A histidine on a loop of the target, a bacterial DUF169 domain-containing protein, marked the site where an 88-residue minibinder laid one of its strands. All structures and binding changes described here were computed, and none was measured.

The target sequence was: MMKVTDFKEKLSIFNKFGFEIPPVALKFSPTKPQGLEQLDGVLDFCEMLPEAQKGKSFYATKENFSCVAPFLLGMKEGDPVFESGCVGPFLGAFKDSKANQRVYYTIPKLHRGTVNYVMFSPIDDLNFDPHVLIFTAKVNQAEIILRGLSYDNGKMWIAKGTTVIACAWLFIYPYLTGEINFTITGLGFGMRARRLFPEGLILLSIPSDRLAQLVNNLKEMPWQPISYSLGREGHKRRVKEITQQIKKELGLEE

The starting binder was: MSKEINLELFYDEENDRIIVRFEDGAELPMKTPVKLVTLSIEAGGEEYKFYRDGNKLYVKRVESEEFVEVGNVEEIKKKKIKRTVKLS

Computed backbone of the complex, before any changes:
């Protein structure tokens, strides 16, 4: 199990990205956190991310939410108005209640007693062992992070989401599965309607399980490979030279 | 309108996860420390809901009302399990 001091050391590499919007750490807990103050007031779950990006460290409990997230977190048994699927069509998010209802059947859900507190902190002020890190990245920054995740294994990137309830996919899904997720700002009806982020950025969710691998890869891989500086024709020439050398080494010359 | 599905359930020791794999290759990973959770997955054109309560793992078709037990986490950690499950 990775401790806070180990996370802070590993997380220092992210300072090299120059993120305009600070990365944030989240943790889900059944017990009251130590060393954090409760969020002052009531916010939607997705609104809590910008608060942490401003430099606030806090925990939220049932009384701090003004959205359906307590239902997803097991803090509340249900939300029959939203579960009916009738809200989405009136907002223009879905054709009919059946389409909207499918989201509530599909999203990841925690049950009562598993999470009573949700903790947020910018990574620079982190004092807990996080479950998930959230990056709000420019396209070129996200490209480096995604390459880092695949650098040693070549695995596909898979993103999952629904028109609404982005918090289920960005905050909860990586915690439950150990899988990354990502989306774009401006997608996700509620986040766009609330104008939480500049458009055209990438929101990436990285479970803490993947941090050691990602950090090691980011330290070893070229962030700006030589091919990026050669231009189109220079890159084509480089690839031809390399493939010819490999053919020779593999005995595939004809 | 019953349906049979074939599942492989195995442990991903590196990431401390139970993996549920369907015949079409769809996989649902579940972190073992999270002991009370519901997750959904699409496989073979249909959606399934998995429910975990402690060491017991259950599945249903999304439109069904009845969960069927499919495995035990501690047993899956010891050995890969292949199951044919009949769902209503």
């Amino acid at each position: 199990m990775m401790k806070v001091t180990d996370f802070k050391e590993k997380l220092s590499i992210f300072n090299k990205f120059g993120f305009e919007i600070p990365p944030v750490a989240l943790k889900f807990s059944p017990t009251k956190p130590q060393g954090l103050e409760q969020l002052d007031g009531v916010l939607d779950f997705c609104e809590m991310l910008p608060e942490a990006q401003k430099g606030k460290s806090f925990y939220a409990t049932k009384e701090n939410f003004s959205c359906v997230a307590p239902f997803l977190l097991g803090m509340k048994e249900g939300d029959p108005v939203f579960e009916s699927g009738c809200v989405g069509p009136f907002l223009g998010a879905f054709k009919d209640s059946k389409a909207n209802q499918r989201v509530y059947y599909t999203i990841p859900k925690l049950h009562r007693g598993t999470v009573n507190y949700v903790m947020f902190s910018p990574i620079d002020d982190l004092n807990f062992d996080p479950h998930v890190l959230i990056f709000t990245a420019k396209v070129n920054q996200a490209e480096i992070i995604l390459r880092g995740l695949s650098y040693d294994n070549g695995k596909m990137w898979i993103a999952k989401g629904t028109t609404v309830i982005a918090c289920a996919w960005l905050f909860i899904y990586p915690y439950l599965t150990g899988e990354i997720n990502f989306t774009i700002t401006g997608l996700g009806f509620g986040m766009r309607a609330r104008r939480l982020f500049p458009e055209g950025l990438i929101l990436l969710s990285i479970p803490s399980d993947r941090l050691a691998q990602l950090v090691n890869n980011l330290k070893e891989m070229p962030w700006q490979p030589i091919s990026y500086s050669l231009g189109r024709e220079g890159h084509k020439r480089r690839v031809k030279e390399i493939t010819q050398q490999i053919k020779k080494e593999l005995g595939l010359e004809e | 309108m019953s349906k049979e599905i074939n599942l492989e359930l195995f442990y991903d020791e590196e990431n401390d996860r139970i993996i549920v794999r369907f015949e079409d290759g769809a996989e649902l990973p579940m972190k073992t420390p999270v002991k009370l959770v519901t997750l959904s997955i699409e496989a073979g054109g249909e959606e399934y809901k998995f429910y975990r309560d402690g060491n017991k793992l259950y599945v249903k078709r999304v439109e069904s009302e009845e969960f069927v037990e499919v495995g035990n986490v501690e047993e899956i950690k010891k050995k890969k399990i292949k199951r044919t499950v009949k769902l209503s």

That histidine was H111; every residue numbered above 100 here belongs to the target, and the rest to the binder. The binder's strand 4 ran along the H111 loop, pairing its backbone with K109. Strands 2 and 3 met the helix end and loop from L176 to E179, while strand 5 faced the helix carrying R102 and Y105.

In the N15S mutant, the predicted interaction with the target was weakened. N15, in a binder loop, had only grazed the target's D209, yet with serine there the complex could not be modelled reliably. So marginal a contact did not explain the loss, and the starting design stayed.

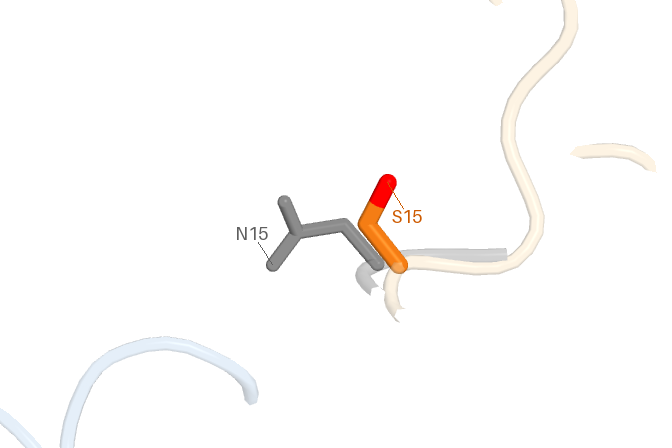
N15S is shown with the old side chain gray and the new one orange; target residues, blue in close-ups, were too distant to be drawn. These views use one predicted model apiece and draw its polar contacts as dashes; a bond that most other predictions lack is treated as absent in the text.

K31G was computed to lower affinity sharply. From strand 3, K31 had made a backbone hydrogen bond with L176, lain against L176, T177 and G178, and formed a salt bridge with D209. The glycine mutant had no dependable placement. Removing the side chain presumably cost both packing and charge pairing, and may have loosened the strand.

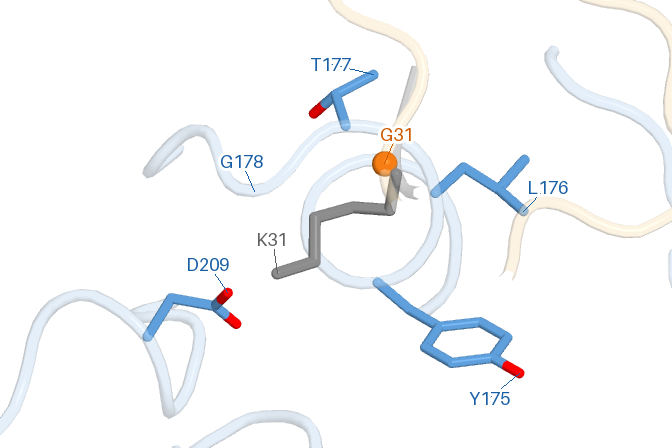
K31G is overlaid on the earlier design's pose, beside target residues Y175 to G178 and D209.

With K31N, predicted binding deteriorated relative to the starting design. Asparagine kept the backbone bond to L176, still touched L176 and T177, and added a hydrogen bond to the Y175 backbone. It lost G178 and the D209 salt bridge, however, suggesting that a short, neutral side chain could not replace lysine's reach and charge.

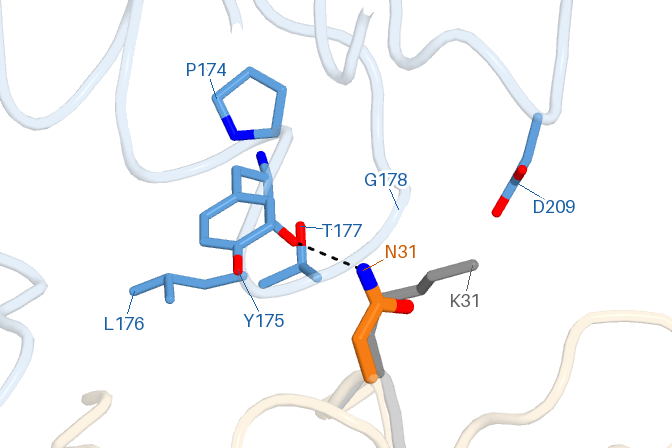
K31N is shown with target residues P174 to G178 and D209.

Set against the starting design, P29W was far inferior in modelled binding. The strand 3 proline had rested on T177 and E179, whereas the tryptophan mutant gave no trustworthy arrangement. The large indole may simply not have fitted where a compact ring had sat.

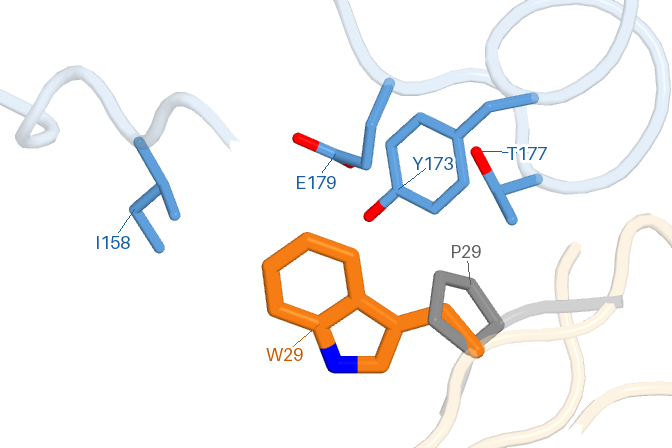
P29W is shown with target residues I158, Y173, T177 and E179.

In the L36K mutant, the predicted interaction was strengthened. Leucine on strand 4 had leaned against H111, while lysine made a backbone-to-backbone hydrogen bond with it. Since no salt bridge appeared, the gain probably reflected better pairing of strand and loop. This became the best design so far.

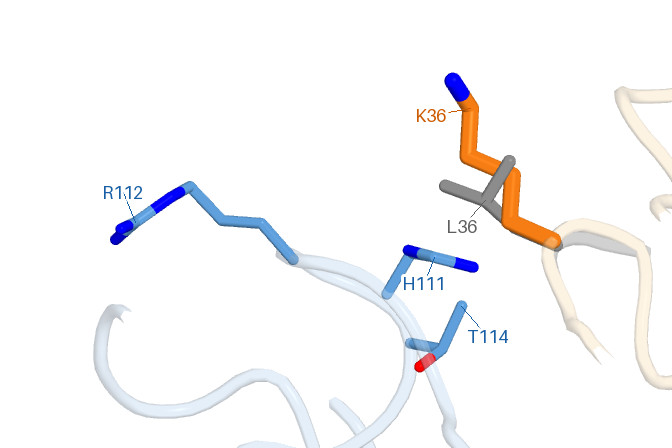
L36K is shown with target residues H111, R112 and T114.

T38V, made on that background, was predicted to be strongly affinity-lowering. T38 on strand 4 had paired its backbone with K109 and hydrogen-bonded to H111; with valine, the binder's position became uncertain. Valine is nearly the same shape as threonine but lacks the hydroxyl, which pointed to the H111 hydrogen bond as the important loss.

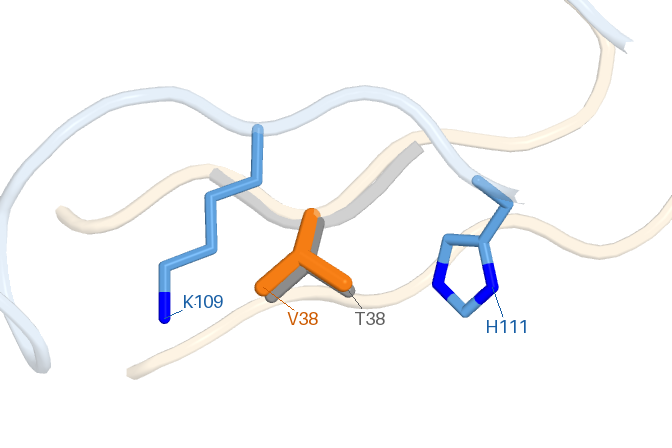
T38V is shown with target residues K109 and H111.

For K36T, computed binding fell relative to the best design so far. Threonine lay against H111 and made a backbone hydrogen bond to T114, but the main-chain pairing with H111 was gone. Leucine had also lacked that pairing, consistent with its being the source of lysine's advantage. K36 stayed.

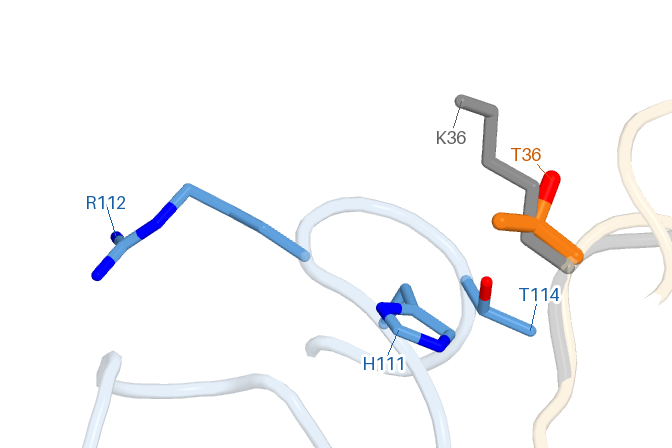
K36T is shown beside target residues H111, R112 and T114.

Compared with the best design so far, E47L proved far superior in predicted binding. The strand 5 glutamate had formed a salt bridge with R102 and a hydrogen bond to T106. Leucine gave up both and settled against Y105. Exposed salt bridges often gain little over solvation by water, so covering this helix face with a nonpolar side chain was plausibly worth more. The mutation was carried forward alongside L36K.

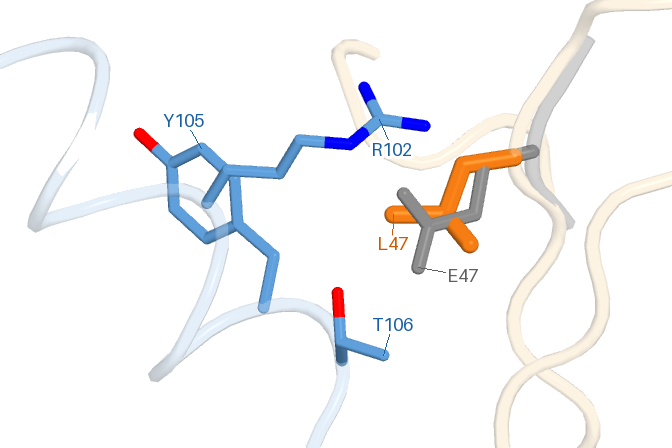
E47L is shown with target residues R102, Y105 and T106.

In the R17F mutant, the modelled interaction was greatly weakened. From strand 2, arginine had hydrogen-bonded to the T177 backbone and paired with E179. Phenylalanine could do neither and merely rested on T177 and G178, while the binder's K31 lost its packing against L176, T177 and G178. The ring thus seemed both to remove a polar anchor and to disturb its neighbour.

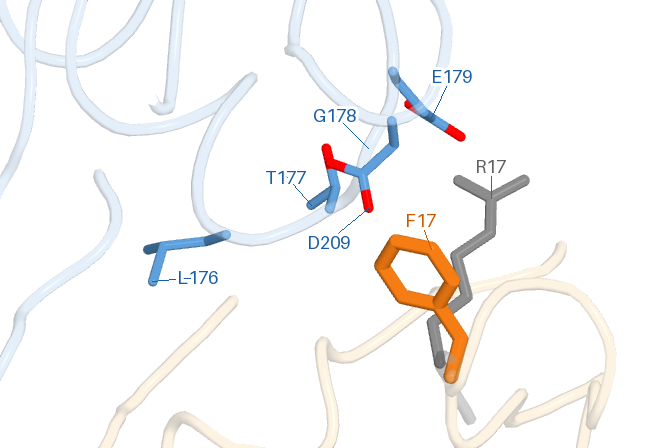
R17F is shown with target residues L176 to E179 and D209.

The triple mutant V37F, K49Q and N72D was predicted to enhance affinity. On strand 4, phenylalanine met the same two leucines as valine had, L110 and L176, with a larger nonpolar side chain. On strand 5, Q49 exchanged lysine's packing against Y105 for a hydrogen bond to its backbone. Position 72, on strand 7, had no persistent target contact before or after. Elsewhere, K36 gained a backbone hydrogen bond to T114, T38 gained one to H111, and L39 came against T177. Strand 4 appeared to sit more snugly, though no single mutation could be credited. All three were kept.

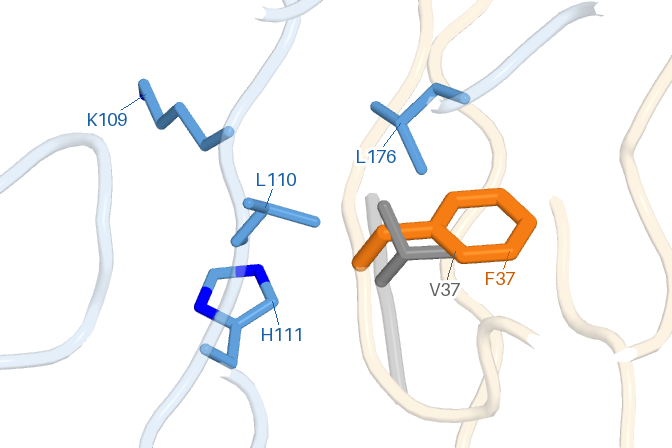
V37F is shown with target residues K109, L110, H111 and L176.

With F37Q, predicted binding deteriorated from that new best. Glutamine still reached L176 but no longer L110, and T38 lost its backbone hydrogen bond to H111. Valine and phenylalanine had each touched both leucines, so this position apparently needed a hydrophobic group to bridge the two target segments.

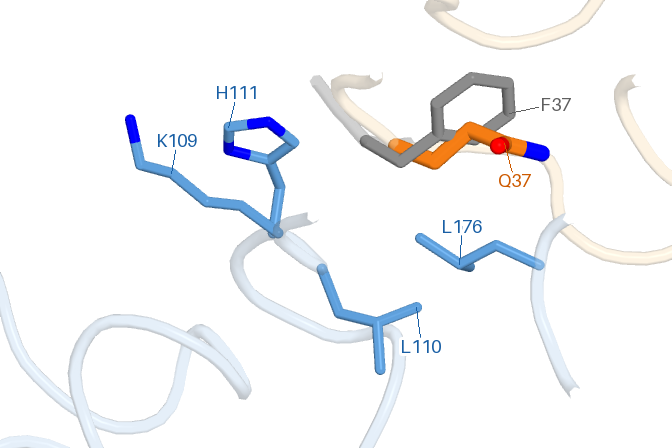
F37Q is shown beside target residues K109, L110, H111 and L176.

Set against the best design so far, L47K was far inferior in computed binding. In that design, L47 lay against R102. Lysine did so too, but brought a positive charge close to the arginine's own. Repulsion was the likely cause, a penalty that neither glutamate nor leucine had faced.

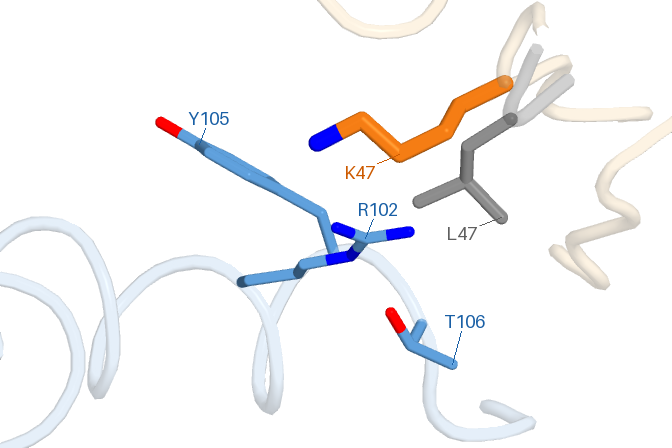
L47K is shown beside target residues R102, Y105 and T106.

In the V62P mutant, the predicted interaction was essentially preserved. Both residues touched Y105 from a binder loop, so either small nonpolar side chain seemed adequate, and the loop apparently tolerated proline's restricted backbone. With no clear gain, V62 stayed.

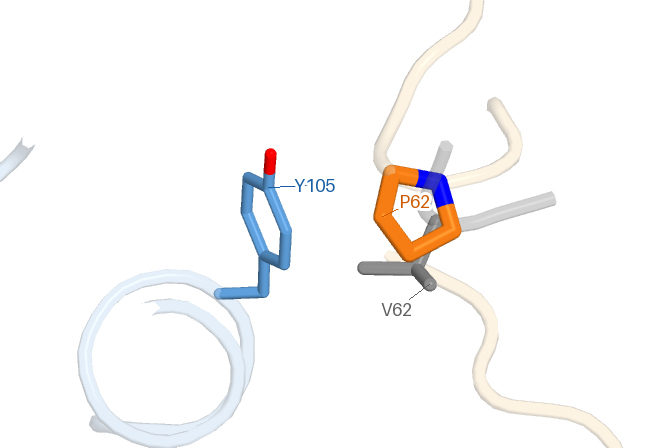
V62P is shown with target residue Y105.

K31H was computed to lower affinity greatly. Histidine retained the backbone bond with L176 and the contact with T177, but lost the packing against L176 and G178, and offered D209 a hydrogen bond in place of a salt bridge. As with glycine and asparagine, the probable deficit was the absence of a long, positively charged side chain.

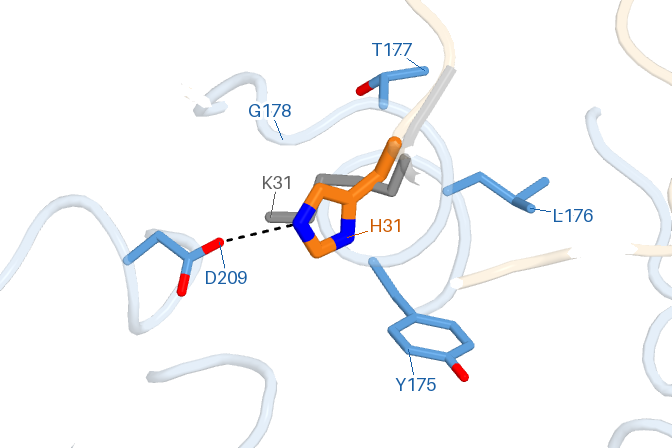
K31H is shown with target residues Y175 to G178 and D209.

With V34Q, T38I and V62I together, predicted binding deteriorated steeply from the best design so far. In its loop, Q34 kept valine's contacts with Y175 and L176, added L110 and T114, and hydrogen-bonded to Y175. I62 touched Y105 as valine had. I38 kept the backbone pairing with K109 but lost all contact with H111, and K36 lost its backbone bond to T114. The earlier T38V result made T38I the main suspect, although this mutant could not separate the three effects. None was kept.

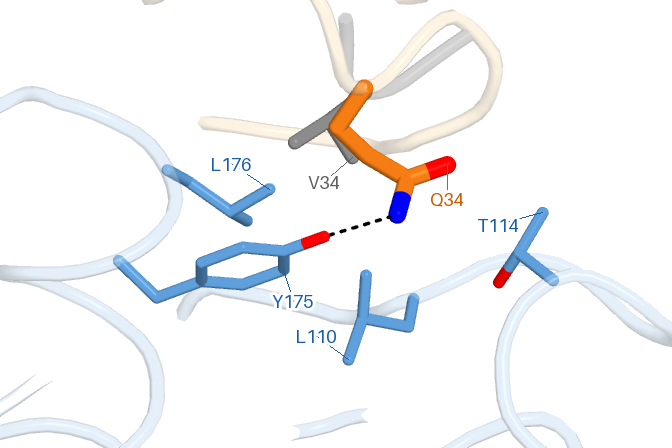
V34Q is shown with target residues L110, T114, Y175 and L176.

The best design overall carried L36K, V37F, E47L, K49Q and N72D. Its interface was modelled with confidence, and its predicted binding was far better than that of the starting design.

Its sequence was: MSKEINLELFYDEENDRIIVRFEDGAELPMKTPVKKFTLSIEAGGELYQFYRDGNKLYVKRVESEEFVEVGDVEEIKKKKIKRTVKLS

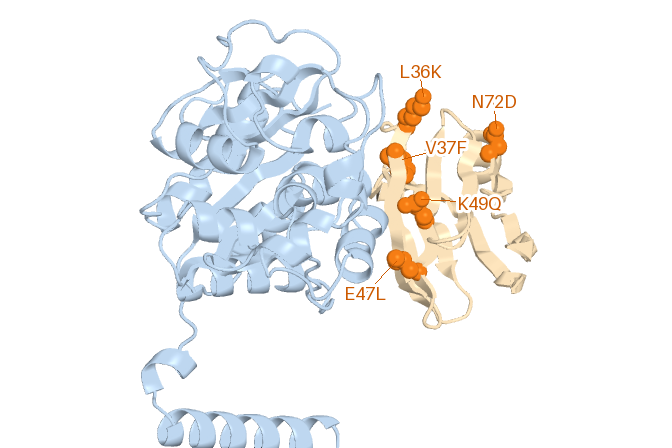
The whole final complex is shown with the target pale blue, the binder pale orange and the side chains that differ from the start as orange spheres.

Taken together, the predictions favored a binder strand paired closely with the target's K109 to H111 loop: lysine at 36, a hydrophobic residue such as phenylalanine at 37 spanning L110 and L176, and threonine at 38 to hydrogen-bond with H111. Beside it they favored two long, positive side chains, R17 for E179 and K31 for D209, with a compact proline at 29. Against the R102 and Y105 helix they preferred leucine at 47 to either charge, and accepted valine or proline at 62. They argued against shortening or neutralizing K31, placing a large aromatic at 17 or 29, making 37 polar, removing the hydroxyl at 38, putting a positive charge next to R102 and, for reasons that remained unclear, replacing N15 with serine.